The starting design was a nanobody modelled against a DUF3310 domain-containing protein from the Terrabacteria group, with its CDRs and part of its framework lying against the target.

Target sequence, possibly one domain of the protein: MTDNINHPEHYESGPYECILLTEKCSFNVGNMIKYVWRHRLKNHPVEDLQKALWYARRAKEDSEAFGPCRRAFRYTSNMDTGTFEWPGTDFKTLLNIKKNFCQTPAEKQFYDALMTENSDKAIEALETLIKEAEQ

Starting nanobody: QVQLQESGGGLVQAGGSLRLSCAASGTTLSNYFNGWYRQAPGKERELVAGILYDGLISYADSVKSRFTISRDNAKNTVYLQMNSLKPEDTAVYYCAALYLGPRIIAYWGQGTQVTVSS

Numbering runs sequentially along each chain, without an antibody scheme. All structures here are models, and each verdict on whether a mutation helped, hurt or left binding alone came from computation rather than experiment.

The nanobody's F33 (CDR1), L47 (framework) and L100 (CDR3) gathered around I97, on a target helix. In CDR2, L52, L56 and S58 met the target's F101, and Y53 hydrogen-bonded to its H10. I104 in CDR3 rested on target D90 and L94. Other framework residues covered target T83, F84 and W86, while E44 and D61 formed salt bridges with target K92 and K108. Each trial was compared with the baseline, meaning the best design up to then.

Trial 1 was A106H in CDR3, where the alanine had only grazed target M79, D80 and T81. Predicted affinity increased, and this became the baseline. The histidine lay against target E85 and hydrogen-bonded to D90. The binder's I104 also gained a backbone hydrogen bond to D90, while L47 lost one to target N100. A longer side chain able to donate a hydrogen bond probably suited this acidic patch better than a methyl group did.

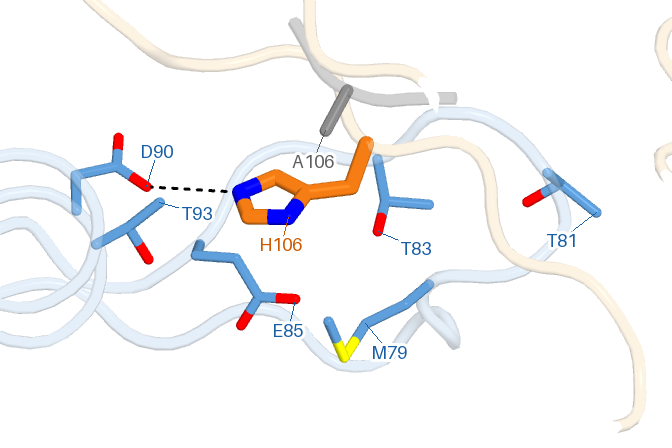
A106H near target E85, D90 and T93, with the old side chain gray, the new one orange and target residues blue. In every panel, a dashed line is a polar contact in that particular model; some don't hold up in repeat predictions, and the text doesn't count them.

Trial 2 combined Y53H and L56S in CDR2. By now Y53 only brushed target P15, while L56 rested on F101. The pair came out ahead in the prediction, and both were kept. H53 had no stable contact and S56 just skimmed F101, so the contacts do not explain the gain, and neither mutation can be credited alone.

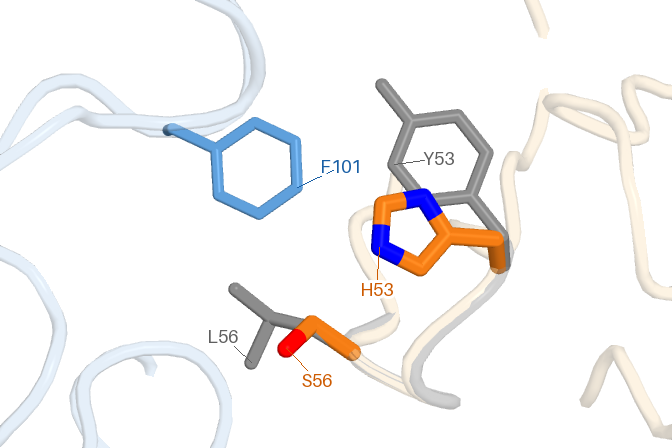
L56S and Y53H with target F101, the old binder laid onto the new pose.

Trial 3 paired L52F with Y59N, also in CDR2. The leucine had sat against target P15 and F101, and the tyrosine had lightly touched N100. This variant was predicted to bind far worse and was dropped. No reliable binding arrangement emerged. A rigid ring may have been too bulky at 52, though Y59N could also have contributed.

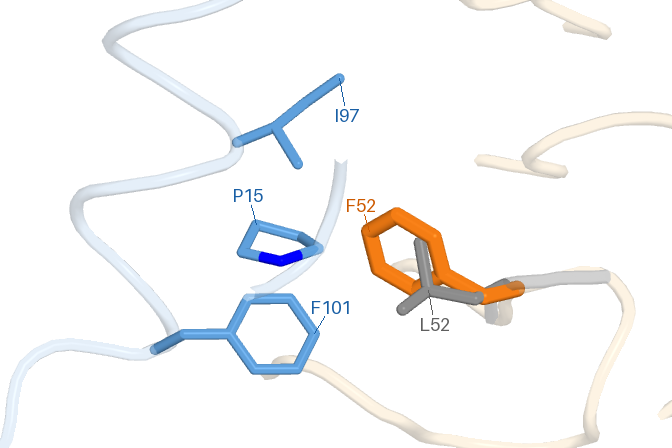
L52F with target P15, I97 and F101, the variant laid onto the earlier pose.

Trial 4 brought together S56H and, in CDR3, P102Y. The serine had skimmed target F101, and the proline had made faint contact with L20, E23, K24 and D90. Predicted affinity decreased sharply, leaving the baseline in place. The model could not place the binder convincingly. Proline restricts the backbone, so replacing it may have loosened CDR3, but the two mutations were not separated.

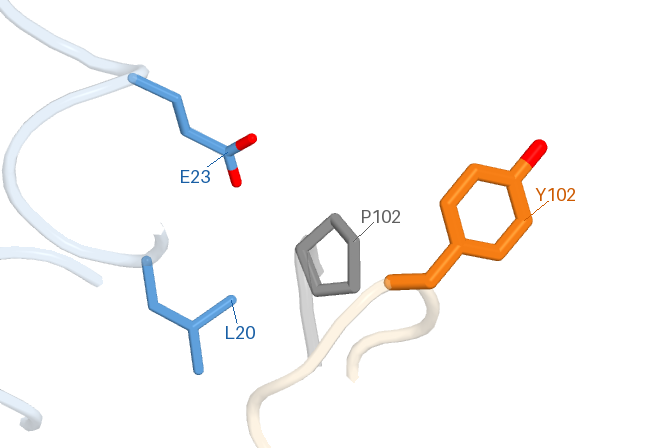
P102Y with target L20 and E23, the variant laid onto the earlier pose.

Trial 5 was R103Y alone, at a CDR3 arginine that had just reached target D90. The mutation was expected to hurt badly and was not kept. The binder shifted, with the tyrosine grazing target Y75. I104 gained contact with target T76 and E44 bridged to K92, but L100 left target I97, and I104 lost both T93 and its backbone bond to D90. The arginine's charge or flexibility may have helped seat the loop beside that aspartate.

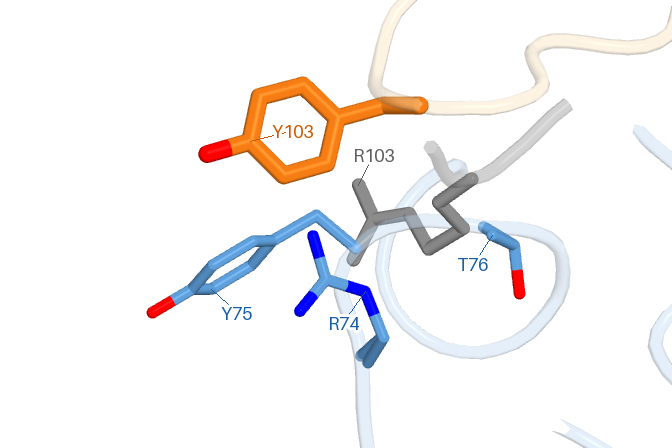
R103Y with target R74, Y75 and T76, the old binder laid onto the new pose.

Trial 6 made D54N, S56T and H106A. D54 had no lasting contact, S56 skimmed target F101, and H106 held the hydrogen bond to D90. The set came out far behind in the prediction and was discarded. The binder moved, and A106 only brushed target T83, while 54 and 56 made much the same contacts as before. Losing the histidine was the likeliest cause, given trial 1, although it was not isolated here.

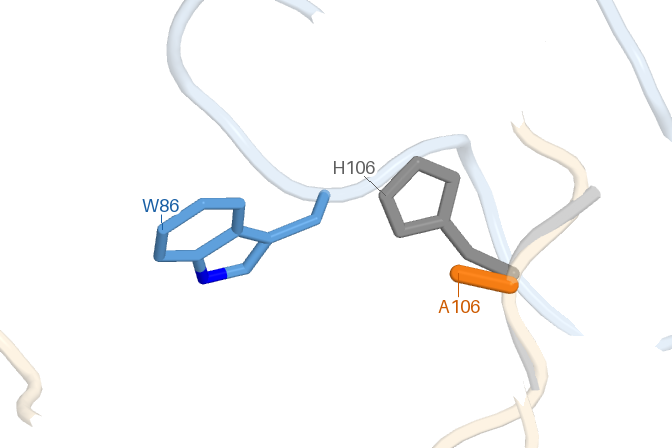
H106A with target W86, the old binder laid onto the new pose.

Trial 7 tested H106S by itself, replacing the same hydrogen-bonding partner of target D90. It was predicted to weaken binding, so the histidine stayed. The serine settled against target T89 as the binder shifted. E44 gained a salt bridge to target K92 and L47 gained backbone bonds to N96 and N100, but L100 and I104 lost the same contacts as in trial 5. Serine, though polar, was probably too short to bond to D90 with the loop in its previous position.

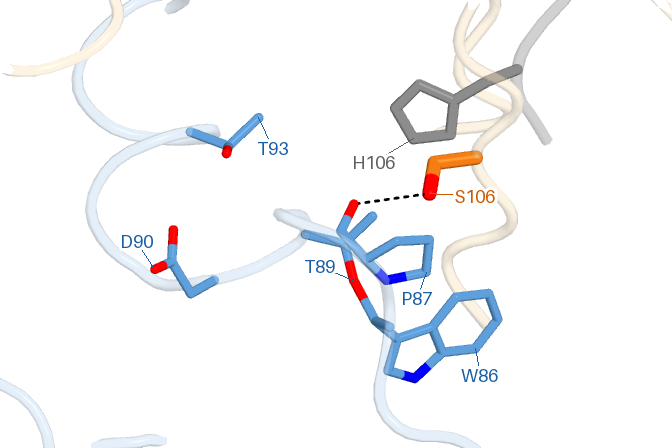
H106S with target W86, P87, T89, D90 and T93.

Trial 8 was Y59D, at the CDR2 tyrosine that lightly touched target N100. Predicted affinity was essentially unchanged, and the baseline kept its tyrosine. The aspartate touched N100 just as lightly. Since a ring could be traded for a small acid, this side chain probably contributed little to the interface.

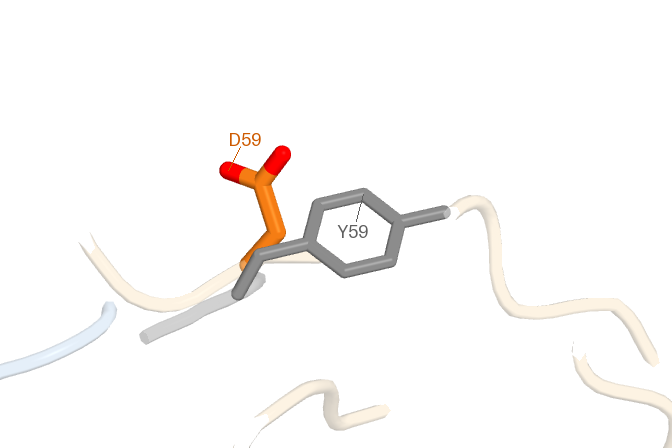
Y59D, with no target residue close enough to be drawn.

Trial 9 introduced F33Y in CDR1 and L100Y in CDR3. Both old residues had pressed on target I97, and L100 also on Y16. The pair was predicted to bind much worse and was set aside. No dependable model of the complex resulted. Two added hydroxyls and a bulkier residue at 100 may have fitted poorly in this hydrophobic cluster.

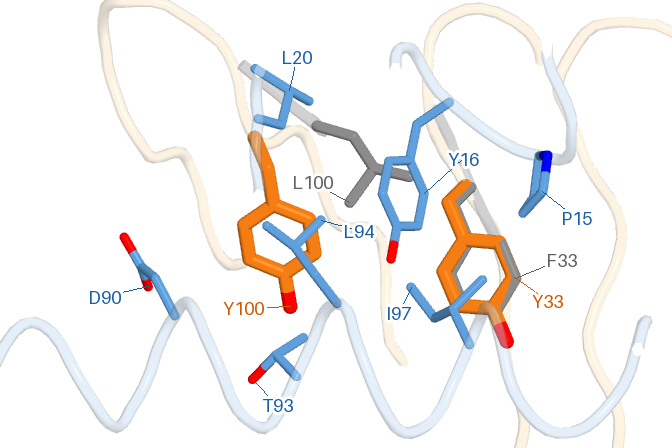
L100Y and F33Y with target P15, Y16, L94 and I97, the variant laid onto the earlier pose.

Trial 10 combined S58I with R103Y. The CDR2 serine had lain against target N100 and F101, and the arginine had grazed D90. The variant came out behind in the prediction and was not adopted. It bound in a different arrangement in the model, with I58 on target I97 and N100, and Y103 lacking a stable partner. R103Y had been harmful alone and probably mattered again, but the changed placement made S58I hard to judge.

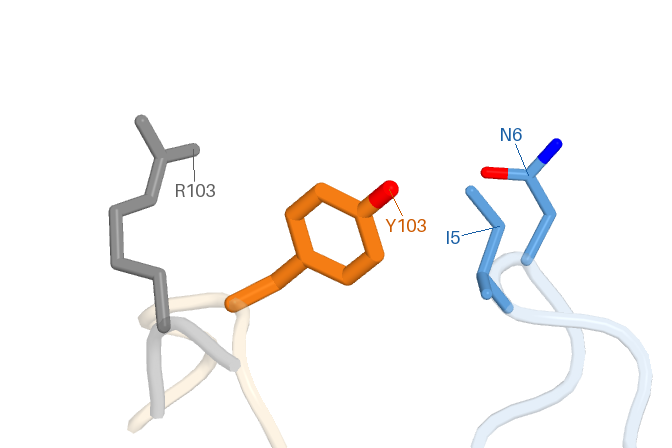
R103Y with target I5 and N6, the old binder laid onto the new pose.

Trial 11 was S56N, where the serine skimmed target F101. The variant was predicted to bind about as well, and the baseline stood. Asparagine made the same faint contact. Elsewhere, the binder's Y107 gained contact with target T81 and W108 hydrogen-bonded to E85, with no net benefit. Position 56 seemed to accept either small polar residue.

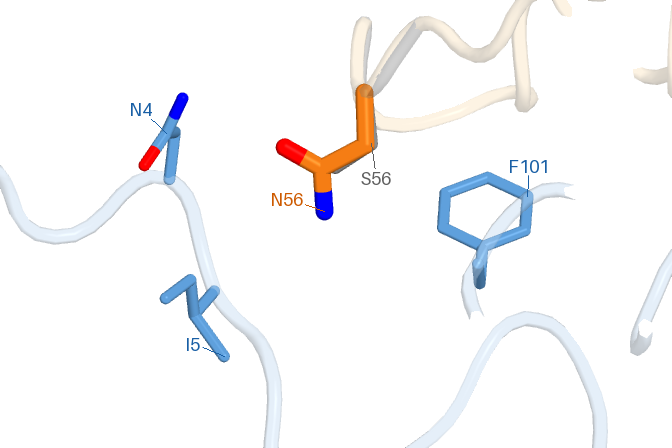
S56N with target N4, I5 and F101, the old binder laid onto the new pose.

Trial 12 made S56G and S58T in CDR2, plus G101R in CDR3. S56 had skimmed target F101, S58 had lain against N100 and F101, and G101 had brushed L20. Together they were expected to hurt greatly, and none was kept. The binder's placement became uncertain. A branched residue at 58 or a long arginine in place of glycine could have crowded the interface, but no single cause could be assigned.

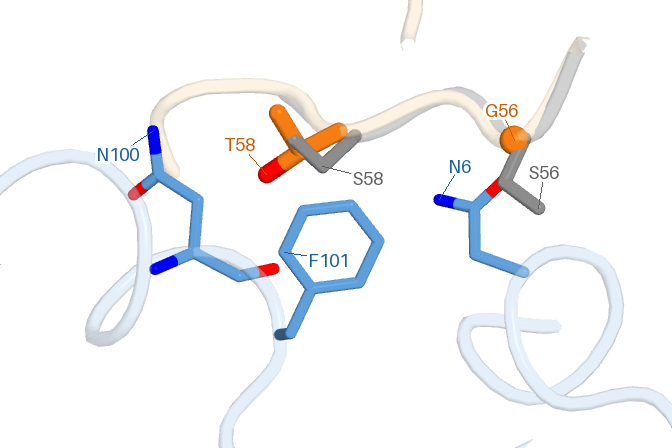
S58T and S56G with target N6, N100 and F101, the variant laid onto the earlier pose.

Trial 13 paired L52Y with L98D. L52 had rested on target P15 and F101, while L98 in CDR3 had grazed T93 and I97. Predicted affinity decreased steeply, and the baseline was retained. There was no trustworthy complex to inspect. A ring at 52 may again have been too large, and a charge beside hydrophobic I97 could also have been costly.

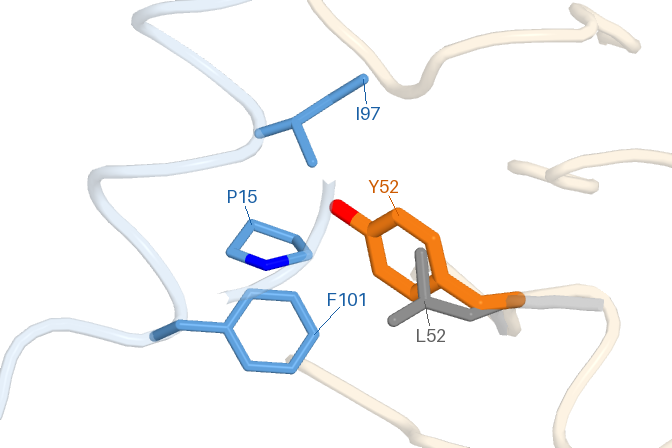
L52Y with target P15, I97 and F101, the variant laid onto the earlier pose.

Trial 14 joined S58N to H106S, replacing one residue that met target N100 and F101 and another that bonded to D90. The pair was predicted to weaken binding severely and was dropped. The model found no convincing fit. Because H106S alone had cost less, asparagine at 58 probably added to the damage, at least in this combination.

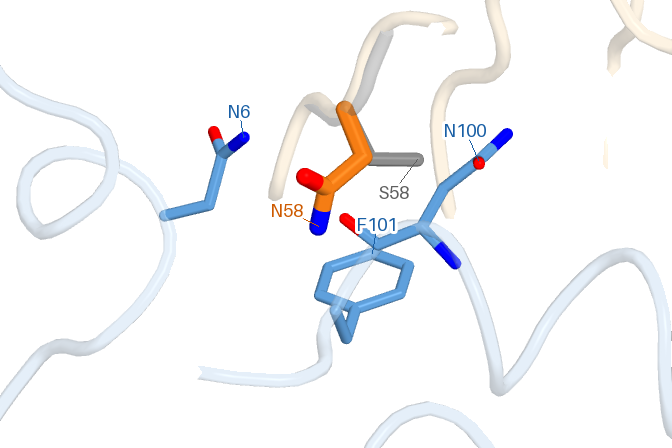
S58N with target N6, N100 and F101, the variant laid onto the earlier pose.

Trial 15 made L52I, D54N and I57M, all in CDR2. L52 had rested on target P15 and F101, D54 had no lasting partner, and I57 had brushed F101. The trio was predicted to bind better and became the baseline. I52 kept P15 but gave up F101, N54 still had no partner, and M57 brushed F101 as before. Isoleucine preserved the size and hydrophobicity of leucine, which may be why it was tolerated. No new contact at these positions explained the gain, which belongs to the three together.

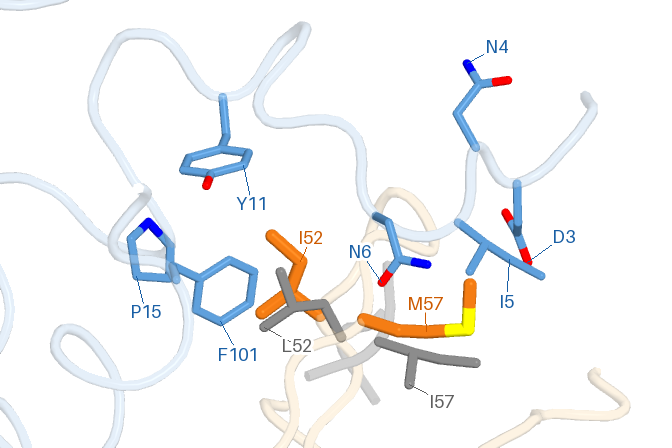
L52I and I57M with target N6, Y11, P15 and F101.

Trial 16 combined Y59M and P102I. The tyrosine had lightly touched target N100, and the proline had sat at the fringe of L20, E23, K24 and D90. This variant came out far behind in the prediction and was not carried forward. Its placement was unreliable. Position 59 had tolerated aspartate, and the other variant lacking P102 had also fared badly, so loss of the proline was the stronger suspect.

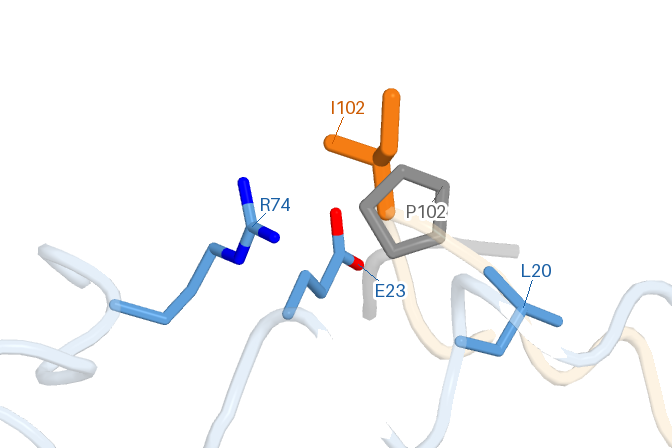
P102I with target L20, E23 and R74, the variant laid onto the earlier pose.

Trial 17 was I52K with S58Y. The isoleucine had lain on target P15, and the serine against N100 and F101. The mutations were expected to hurt considerably, and the baseline held. No credible arrangement was found. A charge against the target's proline, or a large ring where a serine had fitted, could each account for that.

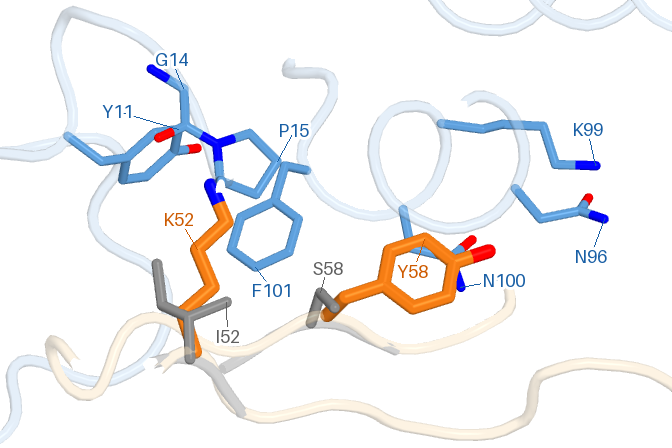
I52K and S58Y with target P15, N100 and F101, the variant laid onto the earlier pose.

Trial 18 made F33L, G55M and R103S, one in each CDR. F33 had pressed on target I97, G55 had no stable contact, and R103 in this baseline lay against R74 and T76. Predicted affinity decreased by a wide margin, and the set was discarded. The binder adopted a different position, with L33 meeting target P15, W86, P87 and I97, while M55 and S103 had no lasting partners. Losing the arginine may have unseated CDR3, though the other two mutations could share the blame.

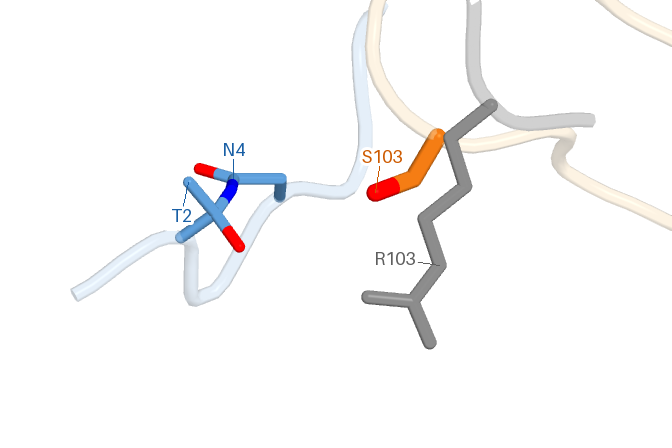
R103S with target T2 and N4, the old binder laid onto the new pose.

The best design overall came from trial 15 and carried L52I, Y53H, D54N, L56S, I57M and A106H. It was predicted to bind far better than the start, with a confidently modelled interface.

Final nanobody: QVQLQESGGGLVQAGGSLRLSCAASGTTLSNYFNGWYRQAPGKERELVAGIIHNGSMSYADSVKSRFTISRDNAKNTVYLQMNSLKPEDTAVYYCAALYLGPRIIHYWGQGTQVTVSS

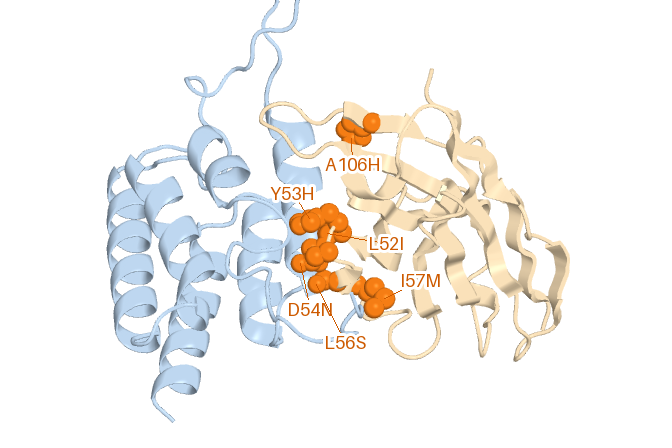
The whole final complex, with the target pale blue, the binder pale orange and side chains that differ from the start as orange spheres.

The predictions favored a binder that covers the helical target surface from D90 to F101. Hydrophobic side chains carried the center: F33, L47 and L100 around target I97, with L100 also reaching Y16. I104 lay on target D90, T93 and L94 and bonded to D90 through its backbone. CDR2 did best with a medium aliphatic residue at 52 against target P15 and a small serine at 58 against N100 and F101. At the edge, D61 paired with target K108, although the binder's K64 remained close to that same positive charge.

In CDR3, single mutations supported arginine over tyrosine at 103, and histidine over alanine or serine at 106, even though the histidine's bond to target D90 was not among the final model's main contacts. Positions 56 and 59 each accepted a polar replacement with little predicted effect. The changes to avoid, on evidence from combined mutations only, were rings or a charge at 52, larger residues at 58, tyrosines at 33 and 100, an acid at 98, and replacement of G101 or P102. New contacts around the rim did not make up, in these predictions, for pulling CDR3 away from target D90, T93 and I97.